A lone tryptophan is the only aromatic residue in a largely helical patch on a nucleoside-triphosphatase from Eubacteriales, where leucines and isoleucines lie among lysines and acidic side chains. This patch is the site for a 71-residue minibinder. All structures here are models, and every verdict on binding is computed rather than measured.

The target, possibly one domain of the enzyme: MKNKIFITAKPGSGKTTAIKEIVSQIGIEKCKGFYTEEIRKNQKRAGFKIKTLDGREGILASTDSKSGLRHGKYGLDIETFEELCLSSIESGIDDDKVIVIDEVGPMEMHSEKFKTLLKIIIKRPSIVIGSICYRNFPWIDEFKRSKEIEVIELNLENRNDIPSIVLTKLGIK

The starting binder: DKKLMKKLKKQIKKVEKAGKVTEKSVKKVNKLASKISNKSKMKLMDMLEKVGDKIGNYSLFERVGRMLIRR

Predicted starting complex, target first:
Amino acid sequence: MKNKIFITAKPGSGKTTAIKEIVSQIGIEKCKGFYTEEIRKNQKRAGFKIKTLDGREGILASTDSKSGLRHGKYGLDIETFEELCLSSIESGIDDDKVIVIDEVGPMEMHSEKFKTLLKIIIKRPSIVIGSICYRNFPWIDEFKRSKEIEVIELNLENRNDIPSIVLTKLGIK
Amino acid sequence: DKKLMKKLKKQIKKVEKAGKVTEKSVKKVNKLASKISNKSKMKLMDMLEKVGDKIGNYSLFERVGRMLIRR
């Protein structure tokens, strides 16, 4: 029925791991989009990078950044994020691939282009799989209520079941 | 942005009343939309989405949105 499915979970509960498992079962060559991954220095979180499914990457956020655009202790590189995100998704919105968006979160909300992309892709036929931050933010909360999307909470009790639940809802398994 | 948004609202209302999206209407809206600030883009997208909901056709919404992304 709905084919735009987003996972929400408390930080560190395994959202990205679940999404990677789903992508693996679909086949990565049938998917496009990106993941957000932590950057760590000396066992401490120092930022976040974007990794596209087609193998490109760039820094979204870093403690070392001198950028004036910030989110907490992180300086943001929204231009790099937009380039990677848009080039991985927008150029082939109608190409039958599954679109992967990890994550719709507060750092990414600094991009008006990303917000516009999100609103466009949920109106298109393509399957969308992604994650949404657990905390409440006004624009993201409104996006969560879109009629086209379904949000599923992942927690410690169900995280091993989430990939099969999502694949079943999408009619893939 | 106030003056541009008033012109945009007028053009969008014409599409809503007509119940259809034409190439001329897309060109008029895109020309005006290309000049608005980033802060107003989401408000514009919200208006276009509501028109799409009402007339059952999201092509104006999608085409304006794609133009705004590519800029």

The binder uses its third and fourth helices. From helix 3, Met42 rests against target Lys115, Lys119 and Trp139, while Asp46, Glu49 and Asp53 form salt bridges along target Lys119 and Lys123. From helix 4, Phe61 covers target Ile120, and Ile69 meets target Leu86, Thr116 and Leu117. Binder Glu62, Arg66 and Arg70 pair with target Arg124, Asp94 and Glu90, respectively. Each mutant is made from the best design so far and compared with it.

Here is how the E49D mutant fares: it is predicted to bind the target worse. Binder Glu49 bridges to target Lys119 and Lys123 and also lies against Lys123. Aspartate, one methylene shorter, keeps the salt bridges but loses that packing, which suggests that reach matters here. The starting design stays.

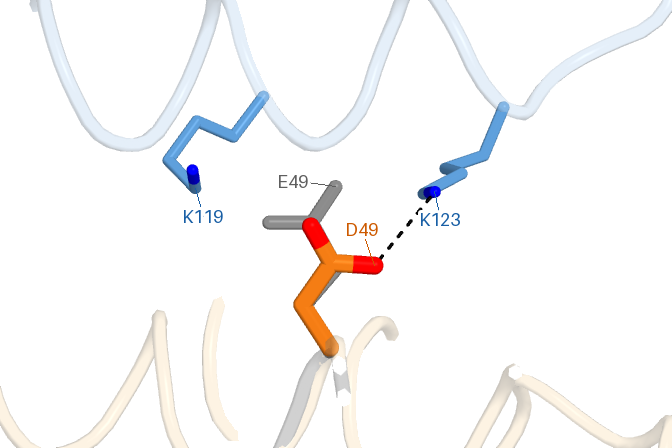
E49D near target Lys119 and Lys123, with the old side chain in gray, the new one in orange and target residues in blue. Here and below, any dashes link polar atoms that lie close in one sampled model; the text counts only contacts that most of the models share.

One would expect the F61H mutant to bind about as tightly as the best design so far. The smaller, more polar ring still covers target Lys119 and Ile120 but leaves Lys123, while binder Met42 gains contact with target Thr116. Phenylalanine seems replaceable, but with no gain from histidine it is kept.

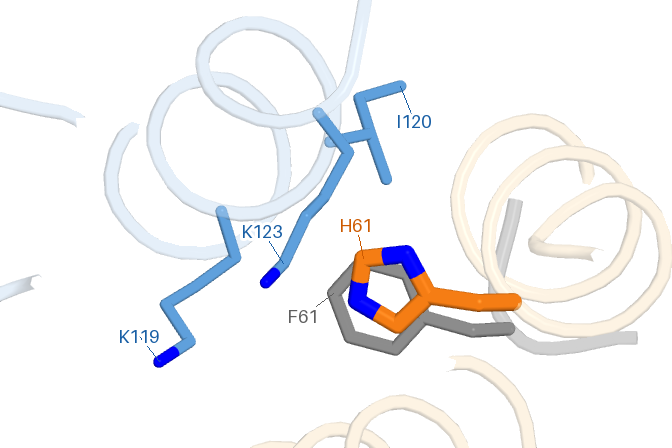
F61H with target Lys119, Ile120 and Lys123.

In the presence of E62A, predicted binding appears greatly diminished. Binder Glu62, on helix 4, pairs with Arg124 in a target loop. Alanine has neither the charge nor the length to do so, and the model finds no reliable placement for the binder. That salt bridge may help anchor the helix, and Glu62 stays.

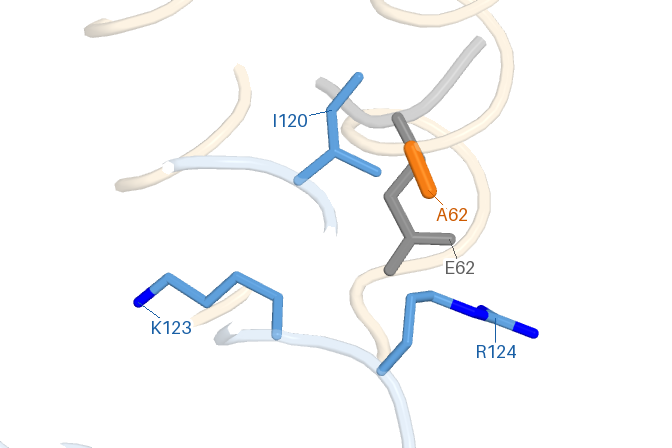
E62A with target Ile120, Lys123 and Arg124.

For D46N+R71M, predicted binding goes up. On helix 3, Asn46 replaces a salt bridge to target Lys119 with a hydrogen bond. At the binder's tail, Arg71 makes a backbone hydrogen bond to target Lys113, whereas Met71 only grazes that residue. Removing a positive side chain near a lysine could help, but the contacts show no obvious gain and neither substitution is tested alone. Both are carried forward.

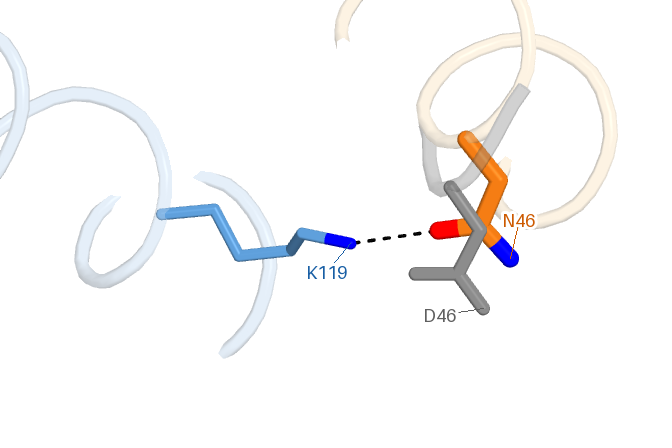
D46N with target Lys119.

The Q11L+M42S+E62F mutant is predicted to bind worse. Position 11, on binder helix 1, has no lasting target contact either way. Ser42 gives up methionine's packing against target Lys115 and Lys119 for a hydrogen bond to Glu112. Phe62 lies against target Ile120, Lys123 and Arg124 but cannot form the salt bridge, and binder Arg66 loses target Asp94. The blame cannot be divided, though the result fits a preference for glutamate at 62. None is kept.

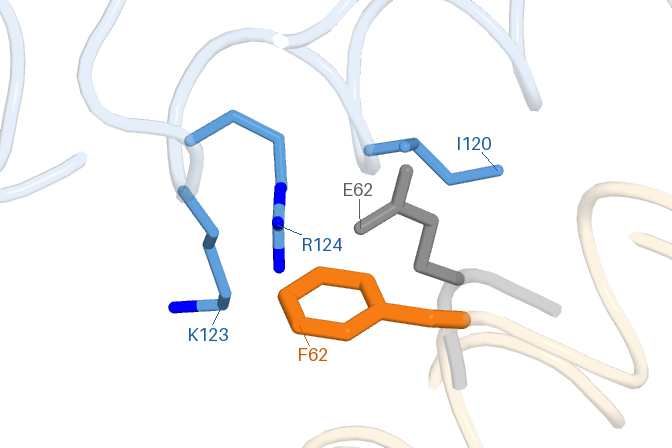
E62F with target Ile120, Lys123 and Arg124.

One would expect E49Y+R70Y to bind far more weakly, and it is dropped. Tyrosines replace binder Glu49, which pairs with target Lys119 and Lys123, and binder Arg70, which pairs with target Glu90. No dependable complex emerges. Losing complementary charges on both helices is a plausible cause, as is the bulk of the rings.

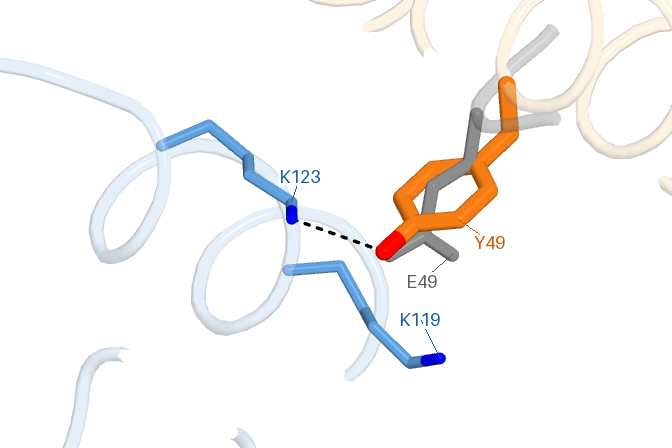
E49Y with target Lys119 and Lys123.

With K41F, modelled binding appears much reduced. Neither lysine nor phenylalanine at this helix 3 position holds a contact with the target, yet the binder shifts. Its Met42 moves from target Lys115 to Glu112, and its Glu49 loses both packing and salt bridge with target Lys123. The effect seems indirect, and the contacts do not explain the shift. The mutant is set aside.

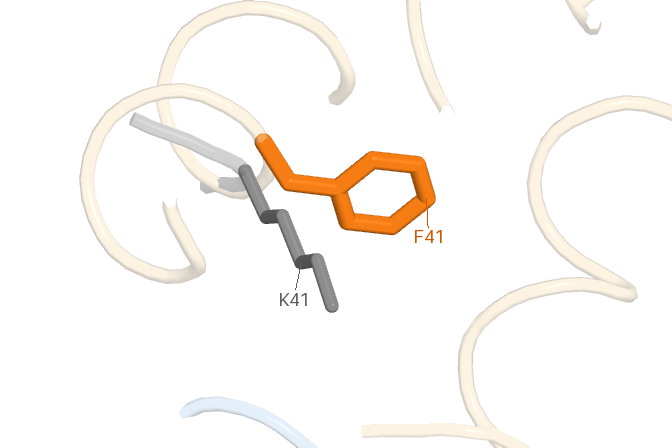
K41F, with the old binder laid onto the new pose and no target residue close enough to draw.

On G65Y, the prediction is that binding drops sharply. Binder Gly65, on helix 4, only brushes target Thr116 and Ile120. Tyrosine presses against both, reaches Leu117 and hydrogen bonds to the backbone of Lys113. However, binder Glu49 lets go of target Lys123, and binder Met42 leaves target Lys115. The ring may wedge into a place where the helices need to sit close, so that its new contacts come at the expense of the overall fit. Glycine stays.

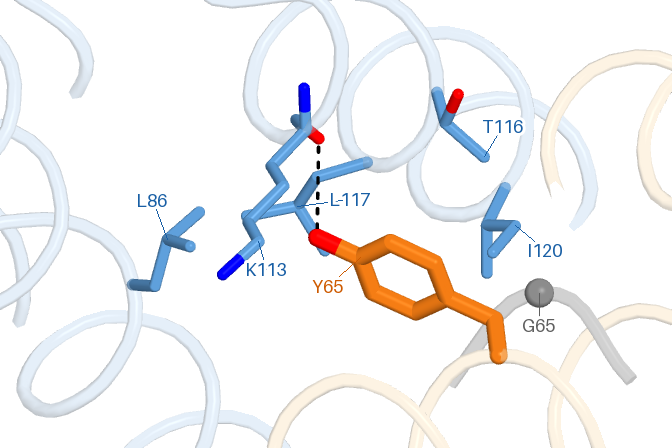
G65Y with target Leu86, Lys113, Thr116, Leu117 and Ile120.

The verdict on E49Q+R70Y is that it is predicted to bind far worse. Binder Gln49 retains only a hydrogen bond to target Lys119. Tyr70 trades the salt bridge with target Glu90 for packing and backbone hydrogen bonds at Leu86 and Glu90. Meanwhile, binder Phe61 and Glu62 lift off target Ile120, and binder Ile69 loses its backbone bond to target Lys113. Helix 4 appears less well seated, and neither substitution is kept.

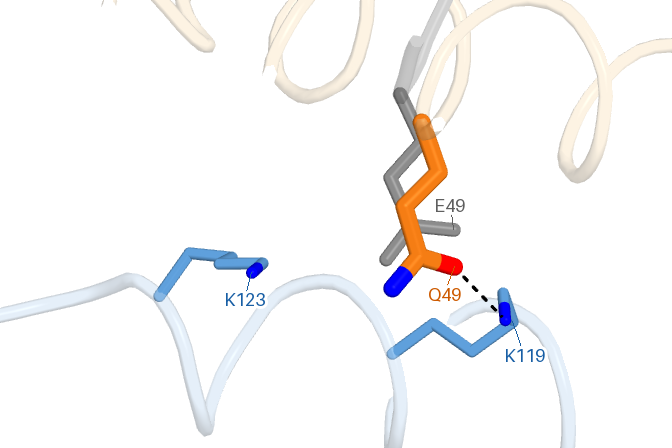
E49Q with target Lys119 and Lys123.

One would expect R70L to bind more weakly than the best design so far. Leucine, late in helix 4, cannot pair with target Glu90 and finds no stable contact in its place. Binder Glu62 also loses its packing against target Ile120 and Arg124, and binder Asp53 switches from target Lys123 to Lys147. This acidic part of the target seems to favor a long, positive side chain, so Arg70 remains.

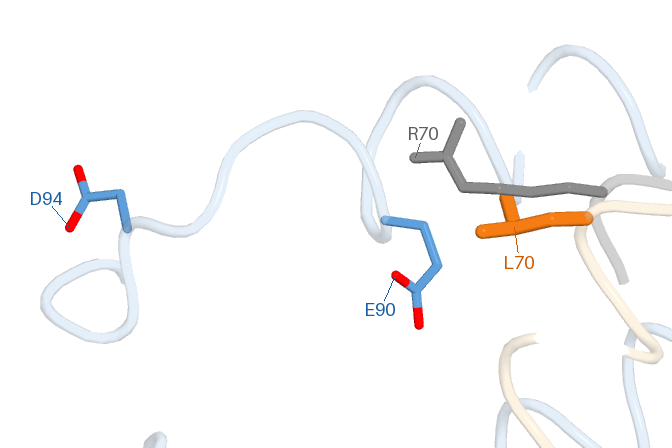
R70L with target Glu90 and Asp94.

In the presence of E49D+F61D, computed binding appears severely diminished, and the pair is discarded. The binder cannot be placed with any certainty. E49D is already unfavorable alone, and Asp61 replaces a ring that covers target Lys119, Ile120 and Lys123. Despite the nearby lysines, a short carboxylate over an isoleucine is probably costly, since it would shed water for a nonpolar partner.

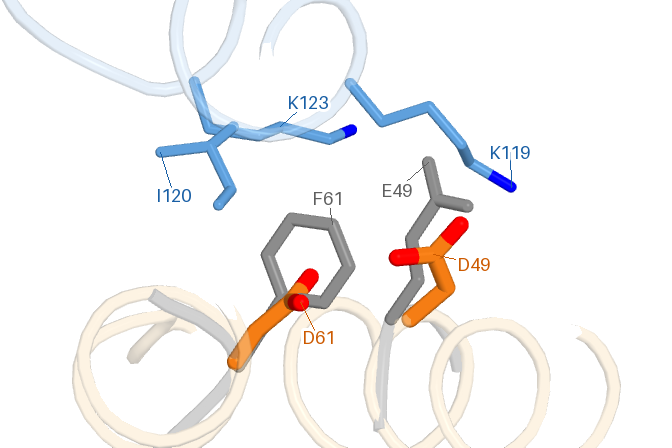
E49D+F61D laid onto the earlier design's pose, with target Lys119, Ile120 and Lys123.

For M45Q+I69K+R70N, predicted binding falls steeply, and no trustworthy arrangement is found. The substitutions remove binder Met45 from target Thr116, Ile69 from target Leu86, Thr116 and Leu117, and Arg70 from target Glu90. A lysine facing leucines and close to target Lys113 looks especially unsuitable, but its share cannot be separated. All are left behind.

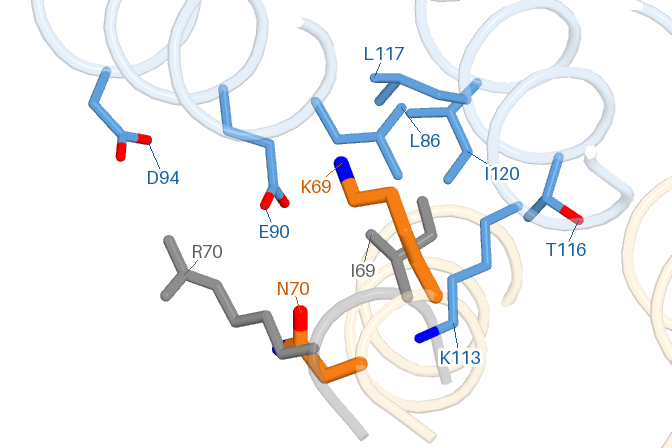
I69K+R70N laid onto the earlier design's pose, with target residues including Leu86, Glu90, Thr116 and Leu117.

As for the E49Q mutant, it is predicted to bind about the same. Glutamine loses the salt bridges but hydrogen bonds to target Lys119 and, unlike aspartate, still lies against Lys123. Length therefore seems to matter more than charge here. The result also points to R70Y, alone or in combination, as the trouble in E49Q+R70Y. Glu49 is retained.

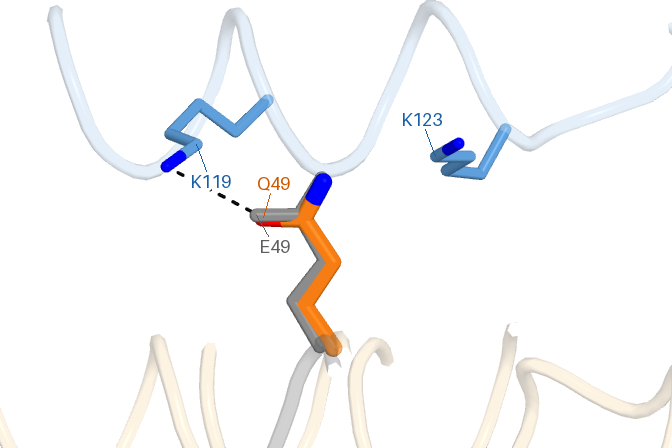
E49Q with target Lys119 and Lys123.

One would expect R66E to bind less tightly. In the best design so far, binder Arg66 bridges to target Glu90 and Asp94, although it sits near the like charge of target Arg124. Glutamate loses those bridges and merely skims target Ile120. Pairing with the acids apparently outweighs any repulsion from the arginine, and Arg66 stays.

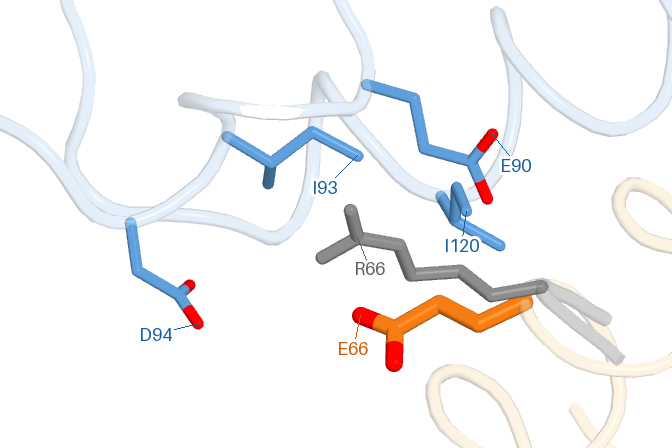
R66E with target Glu90, Ile93, Asp94 and Ile120.

With Y58D+F61W, predicted binding appears much weaker. Binder Tyr58 leans on target Lys123, which Asp58 hardly reaches despite its opposite charge. Trp61 meets the same target residues as phenylalanine, but on helix 3, Met42, Met45 and Glu49 lose packing against target Lys115, Thr116 and Lys123, respectively. Either the missing tyrosine or the larger ring could be responsible, and neither change is adopted.

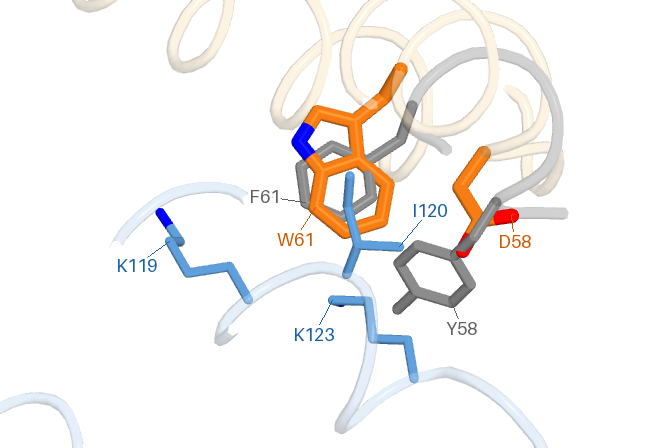
Y58D+F61W with target Lys119, Ile120 and Lys123.

On I69Y, the prediction is that binding goes up. Isoleucine contacts target Leu86, Thr116 and Leu117. Tyrosine leaves the leucines, lies along Glu112, Lys113 and Thr116, and hydrogen bonds to Glu112, while the backbone bond to Lys113 survives. A ring with a polar tip may suit this charged rim, enough to offset the lost salt bridges from binder Asp53 and Arg66 to target Lys123 and Asp94. This becomes the best design so far.

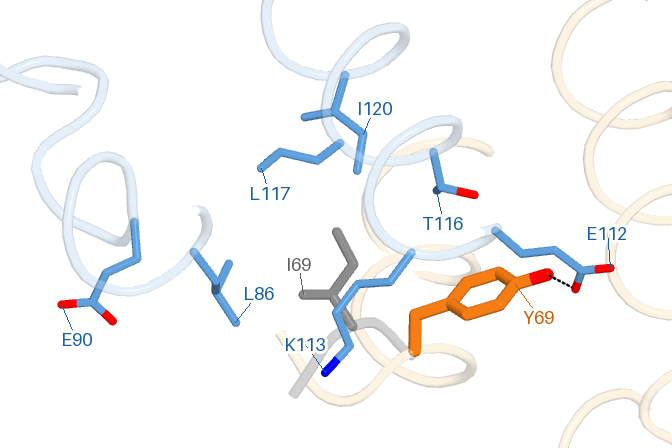
I69Y with target residues including Leu86, Glu112, Lys113, Thr116 and Leu117.

Here is how K41F+F61M+Y69I fares: it is predicted to bind better still. Binder Phe41 rests against target Glu112, which Lys41 only grazes. Met61 keeps contact with target Lys119 but not Ile120 or Lys123, and the restored Ile69 returns to target Leu86 and Leu117. Binder Asn38 also meets target Glu112, and binder Met42 gains target Thr116 and Trp139.

Since K41F alone is strongly unfavorable in the earlier Ile69 design, its effect seems to depend on its neighbors. A flexible Met61 may let helix 3 settle differently, but no mutant isolates it. All three substitutions are carried forward.

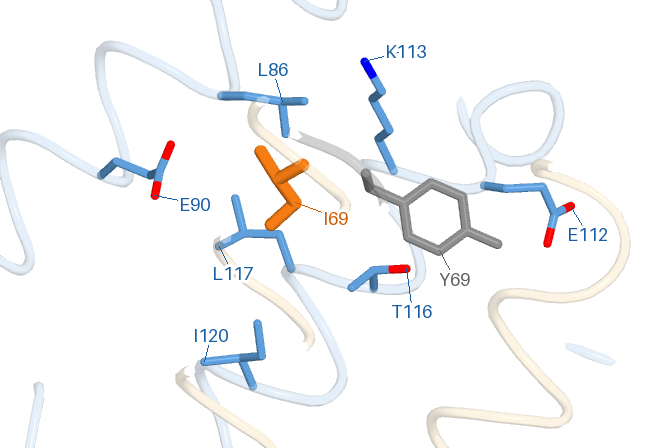
Y69I with target residues including Leu86, Glu112, Lys113, Thr116 and Leu117.

One would expect Y58F+G65E+L68Q to bind far more weakly, and it is not kept. The model yields no convincing complex. Phe58 removes a hydroxyl from the ring beside target Lys123, and Gln68 replaces a leucine that scarcely meets target Lys113. Glu65 puts bulk and charge next to target Thr116 and Ile120. Given G65Y, it is the likeliest culprit, though the changes are not separated.

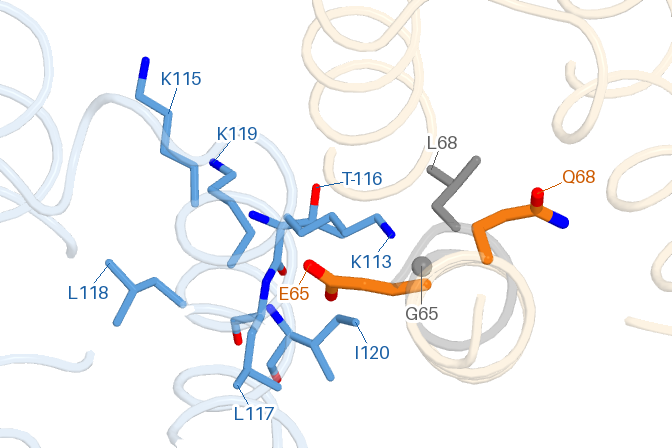
G65E+L68Q laid onto the earlier design's pose, with target residues including Lys113, Thr116, Leu117 and Ile120.

The best design overall carries K41F+D46N+F61M+R71M. It is predicted to bind far better than the start, and its interface is modelled with confidence.

The final binder: DKKLMKKLKKQIKKVEKAGKVTEKSVKKVNKLASKISNKSFMKLMNMLEKVGDKIGNYSLMERVGRMLIRM

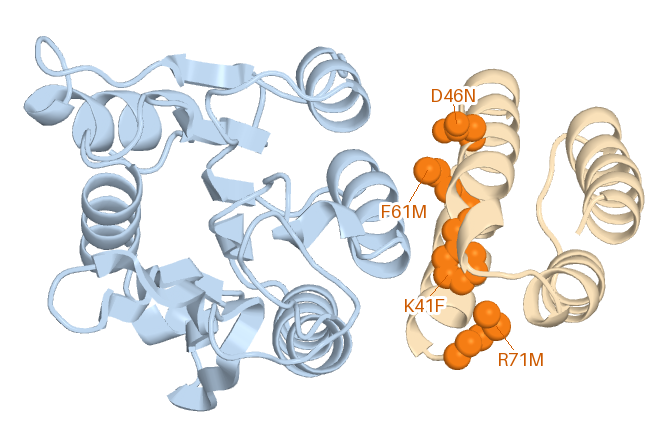
The whole final complex, with the target in pale blue, the binder in pale orange and the side chains that differ from the start as orange spheres.

The predictions favor a close nonpolar center bordered by matched charges. Binder Met42 and Met45 cover the target surface from Trp139 across Thr116 to Ile120, and Gly65 leaves room for helix 4 to approach. Position 69 takes isoleucine against target Leu86 and Leu117, or tyrosine toward target Glu112. Around this center, the models prefer binder Glu62 opposite target Arg124, and binder Arg66 and Arg70 opposite target Glu90 and Asp94.

Target Lys119 and Lys123 seem to want side chains that lie along them as well as polar partners: glutamate or glutamine at binder position 49, tyrosine at 58, and phenylalanine, histidine or methionine at 61. Asn46 with Met71, and Phe41 with Met61, are supported only in combination. The predictions argue against shortening position 49, filling position 65, putting charge against the target's leucines and isoleucines, and giving up the salt bridges of helix 4.